Fitting a nanobody to a Sphingomonas RelE/ParE toxin

How does a binder grip a surface where charged and greasy side chains sit side by side? This site, on a Sphingomonas type II toxin-antitoxin system toxin of the RelE/ParE family, mixes arginines with leucines, valines and a tyrosine, beside a strand whose backbone offers hydrogen bonds. A nanobody must cover the nonpolar patches without leaving polar groups stranded. Every structure and outcome here is computed, and no binding has been measured.

The target sequence: MALIWTEGAIADLEHIRRYLGAIGRGAETRLAWAAIDTARRLDAYADHPAGCHDVALLRPFVLRVHGAGPTGFVLSVRQRGGAIR

The starting nanobody: DVQLVESGGGLVQPGGSLRLSCAASGRTVGFYSMGWFRQAPGKAREFVVAIEPLASPPDAVSLEGRFTISRDNAKNTVYLQINSLRPEDTAVYYCASTDDYDGDLLREPDVWDYWGQGTLVTVSS

Predicted complex (target, then binder):
């Protein structure tokens, strides 16, 4: 599945990156690798459901993905129980 | 709500095998890290095996080769196969889930947010 990041998901990722950067200790770098690795795994995963689902990323954050044929849209990067604002 | 319910524990003979089950609800087991821990009386909870989100079972991280994790996506269930059972394997076994993807961190109990109630495995001496 090729992933396309929506503008909203990119904004979420940037907000989370800034938040993690304030904490320090390389957490924003870990977020970047998590996003890259998760995208690669989604491409290879055999049991993709159609439609909208959440996928683990970097605790406590998850990706919300909408599958549409050969393309997946990353709709948001969110924390359990709510979106990052 | 995420719920994890273990089953399959019991009394077994040394050298035997046992398969534990973890029925999950509230999340799809393939999209989250799933793992097994165990706790013997008087000891800290110990990592046994985990599988990262979107990973195949051969890519699982384990304490040692006697422990194998697998998934059944149709039943939304995770299994722990324990082979060559020894008396020191006697413990309560716990299923767990986390939003973290990174196998190096999965050995730490503090990373895991959701836990089952545990199932007791007793290996006779």
């Amino acid at each position: 599945m090729a992933l396309i990041w929506t503008e909203g998901a990119i904004a979420d990722l940037e907000h989370i990156r800034r938040y993690l950067g304030a904490i320090g200790r390389g957490a924003e770098t870990r977020l970047a690798w998590a996003a890259i690795d998760t995208a690669r795994r989604l491409d290879a995963y055999a049991d993709h459901p159609a439609g909208c689902h959440d996928v683990a990323l970097l605790r406590p954050f998850v990706l919300r993905v909408h599958g549409a044929g050969p393309t997946g849209f990353v709709l948001s990067v969110r924390q359990r129980g709510g979106a990052i604002r | 709500d995420v719920q994890l319910v273990e089953s399959g524990g019991g009394l077994v003979q040394p050298g035997g095998s046992l398969r534990l089950s973890c029925a999950a609800s509230g999340r799809t087991v393939g999209f989250y890290s799933m793992g097994w821990f165990r706790q013997a009386p008087g000891k800290a909870r110990e990592f046994v095996v985990a599988i990262e989100p979107l990973a195949s079972p051969p890519d699982a991280v384990s304490l040692e080769g006697r422990f194998t994790i697998s998934r059944d996506n149709a039943k939304n269930t995770v299994y722990l196969q324990i082979n060559s059972l020894r008396p020191e394997d006697t413990a309560v076994y716990y299923c767990a889930s986390t939003d973290d993807y990174d196998g190096d961190l999965l050995r730490e109990p503090d990373v895991w947010d959701y836990w089952g109630q545990g199932t007791l495995v007793t290996v006779s001496s």

Residues are numbered sequentially along each chain, with no antibody numbering scheme. At the start, the nanobody's CDR1 loop lies against the target's Tyr45, Pro49 and the strand around Val55. CDR2 meets the helix carrying Arg41, and CDR3 reaches from Asp37 to Arg59 and Arg80. Each candidate is made from the best design so far, the parent, and compared with it.

1. The first candidate changes glycine 30 to isoleucine in CDR1, where the glycine has no lasting contact with the target. The modelled interface improves, and this becomes the parent. Ile30 rests against the target's Tyr45, while the binder's Pro53 loses touch with the target's Ala56. A branched hydrocarbon probably helps by covering an aromatic surface that glycine cannot reach.

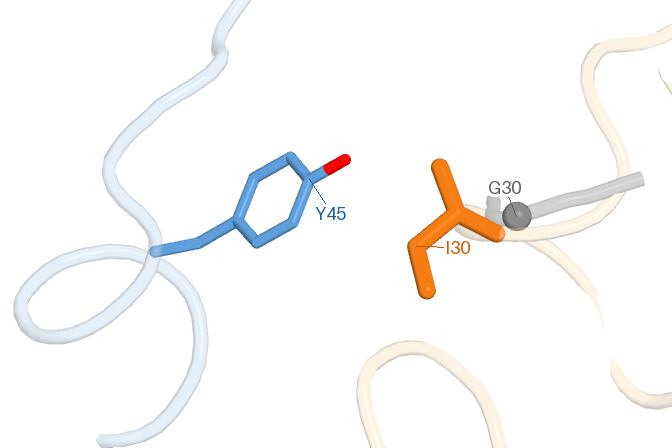
Glycine 30 to isoleucine beside the target's Tyr45, with the old side chain gray, the new one orange and target residues blue. In every panel, a dashed line is a polar contact in that particular model; a bond that most other predictions lack is treated as absent in the text.

2. In CDR3, the edit is tyrosine 114 to tryptophan. The tyrosine lies against the target's Arg80. In silico the candidate performs about the same, so the parent stays. Trp114 also leans on Arg80, and the larger ring seems to add little.

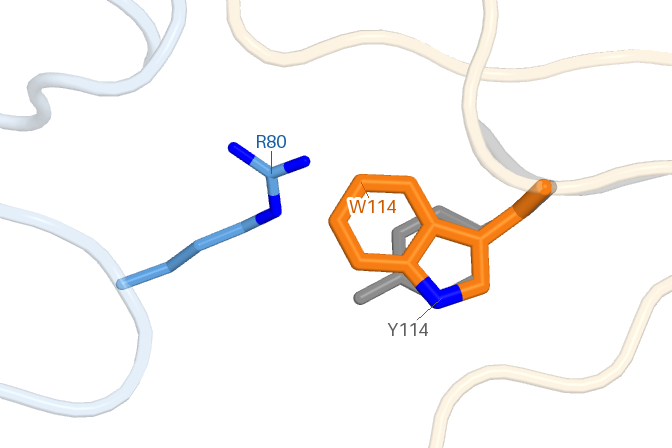
Tyrosine 114 to tryptophan, with the target's Arg80.

3. Next comes aspartate 100 to glutamate, at a CDR3 residue that sits against the target's Arg59. The modelled interface deteriorates sharply, and the edit is dropped. The nanobody adopts a different pose, in which Glu100 has no stable partner. Since the charge is unchanged, the extra length is the likely trouble.

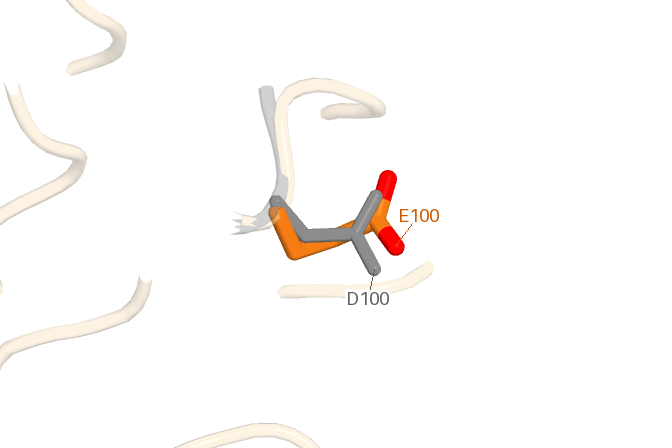
Aspartate 100 to glutamate, with the parent overlaid on the candidate's pose and no target residue near enough to draw.

4. This candidate combines isoleucine 30 to valine, phenylalanine 31 to leucine and aspartate 99 to glycine. Ile30 touches the target's Tyr45, while Phe31 contacts Tyr45, Pro49, His53 and Val55 and pairs its backbone with Ala56. Asp99 pairs its backbone with the target's Leu57, touches Arg59 and Val62, and forms a salt bridge with Arg80. By the model, the candidate is far less likely to bind and is discarded. No reliable pose emerges. Smaller side chains and a looser CDR3 could both contribute, but the edits cannot be separated.

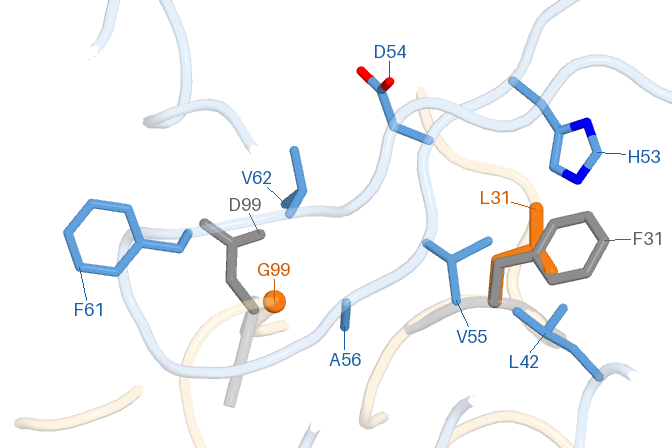
Phenylalanine 31 to leucine and aspartate 99 to glycine, overlaid on the parent's pose near the target's His53, Val55, Ala56 and Val62.

5. Here the only edit is aspartate 99 to serine, replacing the residue that pairs with the target's Leu57 and contacts Arg59, Val62 and Arg80. The candidate outperforms its parent in silico and takes its place. Ser99 keeps the backbone bond to Leu57 but gives up the other contacts, salt bridge included. The binder's Tyr32 now reaches the target's Val62, and the backbone of its Asp110 bonds to Arg59. Meanwhile, its Phe31 leaves Tyr45 and its Tyr114 leaves Arg80. A small neutral side chain may let the loop settle more comfortably against the strand.

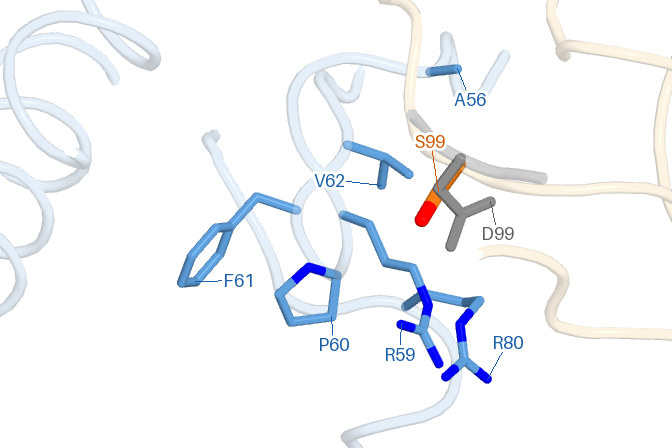
Aspartate 99 to serine, near the target's Ala56, Arg59, Val62 and Arg80.

6. The edit aspartate 100 to leucine again replaces the residue resting on the target's Arg59. Predicted binding becomes much less likely, so Asp100 stays. The model finds no convincing placement for the nanobody. Leucine branches like aspartate but is nonpolar, so together with the glutamate result this suggests that both short reach and polarity matter.

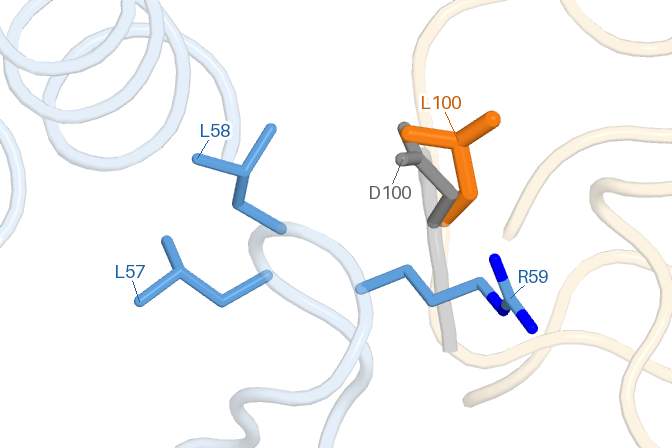
Aspartate 100 to leucine, with the target's Leu57, Leu58 and Arg59.

7. Three edits arrive together: isoleucine 30 to valine, phenylalanine 31 to lysine and aspartate 100 to glutamine. On the target, Ile30 touches Tyr45, Phe31 meets Pro49, His53, Val55 and the Ala56 backbone, and Asp100 touches Arg59. The candidate badly underperforms in silico and is set aside. Its pose is too uncertain to yield contacts. Putting a charge on a largely nonpolar patch and replacing Asp100 are both plausible causes, though neither is isolated here.

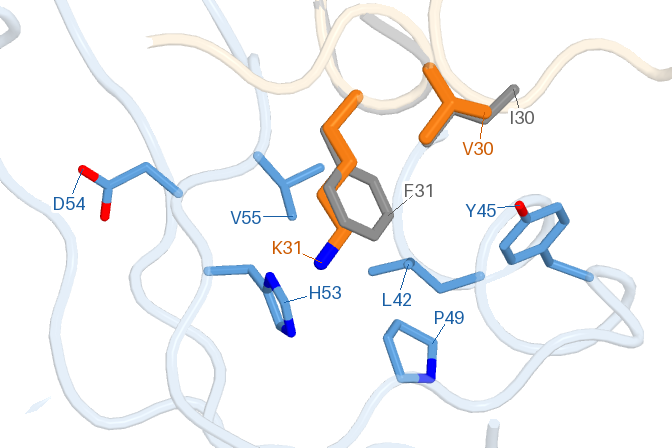
Phenylalanine 31 to lysine and isoleucine 30 to valine, overlaid on the parent's pose near the target's Tyr45, Pro49, His53 and Val55.

8. This candidate takes tyrosine 32 to asparagine, serine 33 to alanine and serine 99 to proline. Tyr32 lies on the target's Asp54, Ala56 and Val62, Ser33 grazes Ala56, and Ser99 pairs with the Leu57 backbone. The modelled interface deteriorates severely, and none of the edits is kept. No dependable pose is found. Proline lacks a backbone NH and could disturb the pairing, while asparagine covers less surface than tyrosine, but the blame cannot be assigned.

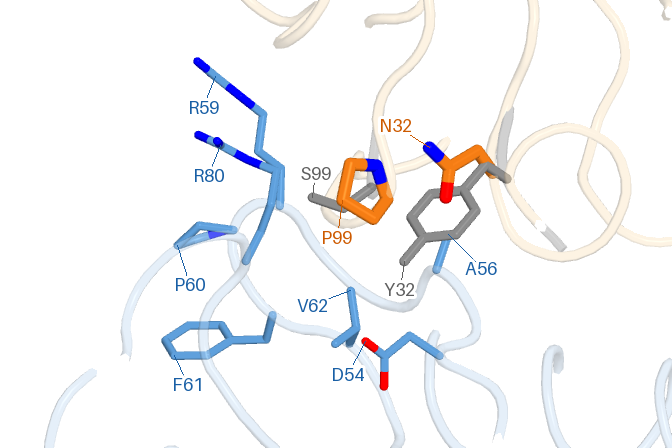
Serine 99 to proline and tyrosine 32 to asparagine, overlaid on the parent's pose near the target's Asp54, Ala56, Arg59 and Val62.

9. In CDR3, the edit is tyrosine 101 to valine. The tyrosine lies against the target's Ala34, Asp37 and Leu57, hydrogen bonds to Asp37 and the Ala34 backbone, and pairs its own backbone with Leu57. The model rates this candidate far less likely to bind, and the parent stands. The pose changes, leaving Val101 without a lasting contact. Valine is presumably too short to span the gap from strand to helix, and it has no hydroxyl.

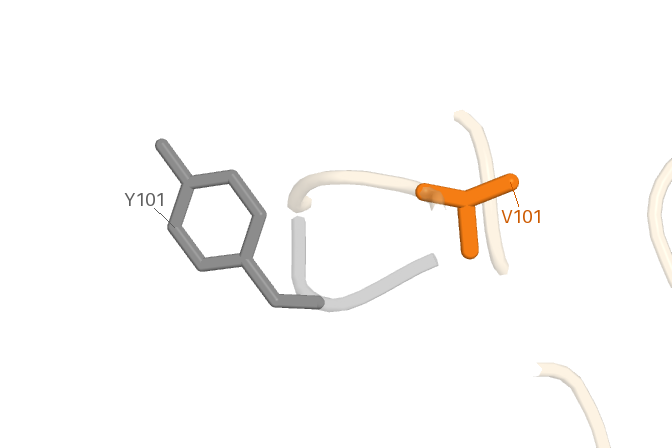
Tyrosine 101 to valine, with the parent overlaid on the candidate's pose and no target residue near enough to draw.

10. The next edits are glutamate 52 to glutamine and leucine 54 to aspartate in CDR2, plus valine 111 to tryptophan in CDR3. Glu52 forms a salt bridge with the target's Arg41, Leu54 nestles against Arg41, Leu42 and Tyr45, and the Val111 backbone bonds to Arg59. In silico the candidate underperforms by a wide margin, so it goes no further. The model cannot place it with confidence. The lost charge pair, a carboxylate on a greasy patch and the added bulk could each be responsible.

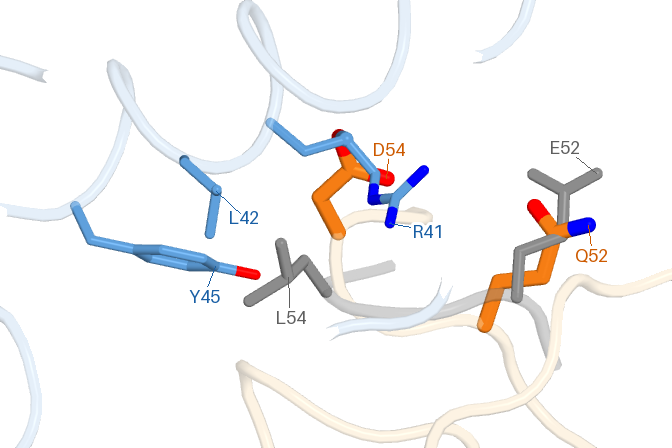
Leucine 54 to aspartate and glutamate 52 to glutamine, with the target's Arg41, Leu42 and Tyr45.

11. Now valine 111 to glutamate is tried alone, at the residue whose backbone bonds to the target's Arg59. The modelled interface deteriorates greatly, and the parent is retained. The nanobody shifts to another pose, where Glu111 holds no steady contact. An acid near an arginine looks attractive, and the contacts do not explain why this one fares poorly.

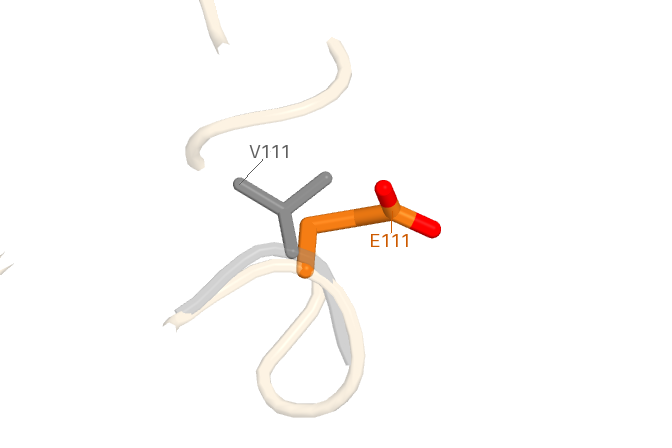
Valine 111 to glutamate, with the parent overlaid on the candidate's pose and no target residue near enough to draw.

12. With tyrosine 101 to tryptophan, another aromatic replaces the residue that touches and hydrogen bonds to the target's Ala34, Asp37 and Leu57. This candidate is less likely to bind, by the model, and is not kept. Trp101 lies against the target's Trp33, Ala34 and Asp37, but the hydrogen bonds and the Leu57 contact are gone. As with valine, the result suggests that tyrosine's particular shape and hydroxyl suit this spot.

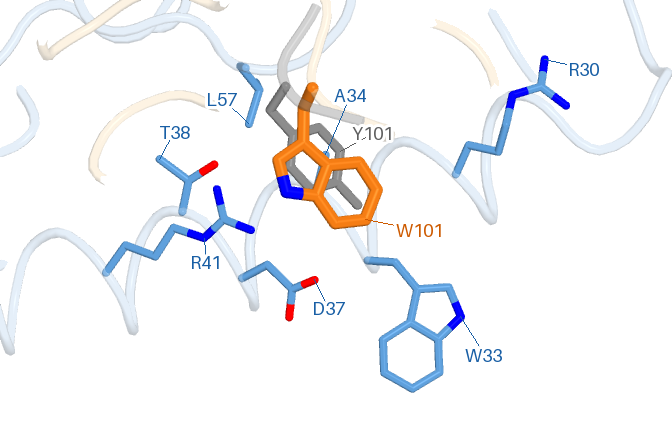
Tyrosine 101 to tryptophan, near the target's Trp33, Ala34, Asp37 and Leu57.

13. Back in CDR1, the edit is serine 33 to isoleucine, where the serine only brushes the target's Ala56. The candidate underperforms in silico, so Ser33 remains. The pose changes, and Ile33 finds no consistent partner. There may be too little room for a bulky branched residue.

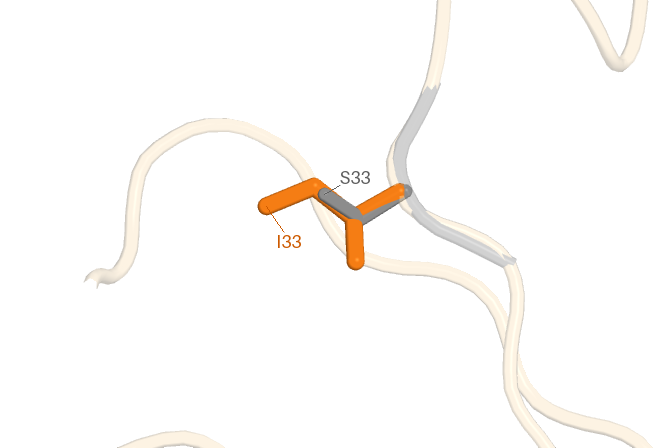
Serine 33 to isoleucine, with the parent overlaid on the candidate's pose and no target residue near enough to draw.

14. The edit phenylalanine 31 to tyrosine adds a hydroxyl to the ring lying on the target's Pro49, His53 and Val55, at a residue whose backbone pairs with Ala56. The modelled interface improves, making this the new parent. Tyr31 keeps those contacts, adds the target's Leu42 and hydrogen bonds to His48. The binder's framework residue Asn73 also gains a hydrogen bond to the target's Tyr45. The likely advantage is that the ring stays in place while its hydroxyl finds a polar partner.

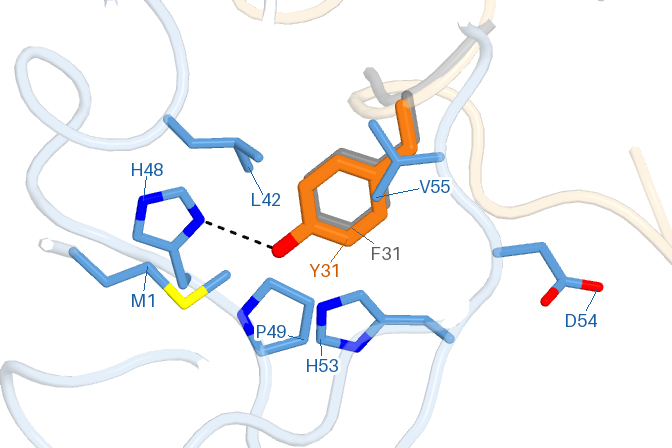
Phenylalanine 31 to tyrosine, among the target's Leu42, His48, Pro49, His53 and Val55.

15. This candidate joins proline 58 to aspartate in CDR2 with aspartate 110 to tyrosine and valine 111 to aspartate in CDR3. Pro58 has no regular target contact, while Asp110 and Val111 both bond to the target's Arg59 through their backbones. By the model it is more likely to bind, and all three edits carry forward. Asp58 remains clear of the target, and Tyr110 and Asp111 keep the same backbone bonds. The contacts therefore do not explain the gain, and no single edit can be credited. Unlike glutamate alone, aspartate is tolerated at 111 here, perhaps through its shorter length or the accompanying edits.

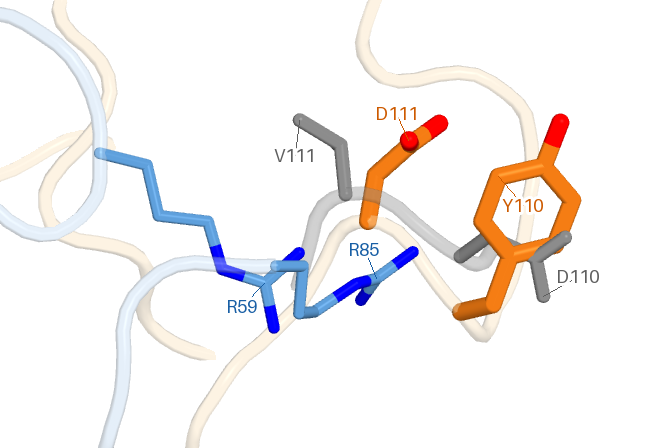
Aspartate 110 to tyrosine and valine 111 to aspartate, with the target's Arg59 and Arg85.

16. In CDR2, the edit is leucine 54 to lysine, where the leucine is tucked against the target's Arg41, Leu42 and Tyr45. The candidate falls far behind its parent in silico and is dropped. No trustworthy pose results. Lysine probably suffers from bringing a charge onto a nonpolar patch, and a positive one beside Arg41.

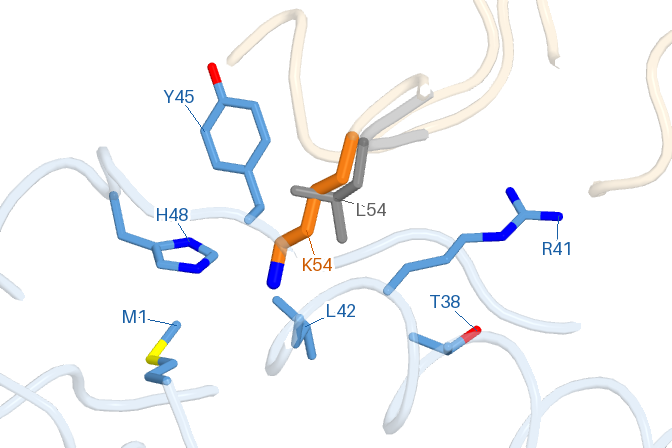
Leucine 54 to lysine, overlaid on the parent's pose near the target's Arg41, Leu42 and Tyr45.

The best design overall is candidate 15, which carries Ile30, Tyr31, Asp58, Ser99, Tyr110 and Asp111. It far outperforms the starting nanobody in silico, and its interface is predicted with confidence.

Its sequence: DVQLVESGGGLVQPGGSLRLSCAASGRTVIYYSMGWFRQAPGKAREFVVAIEPLASPDDAVSLEGRFTISRDNAKNTVYLQINSLRPEDTAVYYCASTSDYDGDLLREPYDWDYWGQGTLVTVSS

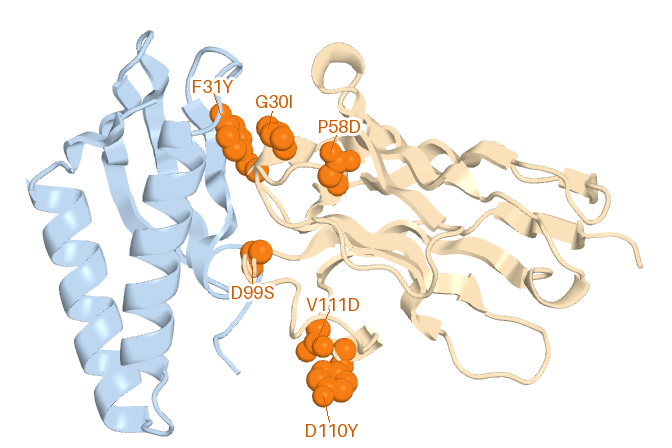
The final complex, with the target pale blue, the binder pale orange and side chains that differ from the start as orange spheres.

So what does this target want? In CDR1, the predictions favor a hydrophobic residue at 30 to cover the target's Tyr45, and a tyrosine at 31 that fills the patch around Pro49 and Val55 while bonding to His48. They retain Tyr32 over the target's strand and a small residue at 33. In CDR2, they favor nonpolar Leu54 against the target's helix. Glu52 keeps its salt bridge to the target's Arg41, though it is never tested alone.

In CDR3, the predictions favor a small neutral serine at 99, the short acid Asp100 and a tyrosine at 101, with the backbones of 99 and 101 paired to the target's Leu57. The target's Arg59 is held by the backbones of binder residues 110 and 111 and a salt bridge from Asp113, while the starting salt bridges to Arg80 appear dispensable. The changes to avoid, by the model, are a charge at 54, bulk at 33, a longer or nonpolar residue at 100, valine or tryptophan at 101, and glutamate alone at 111.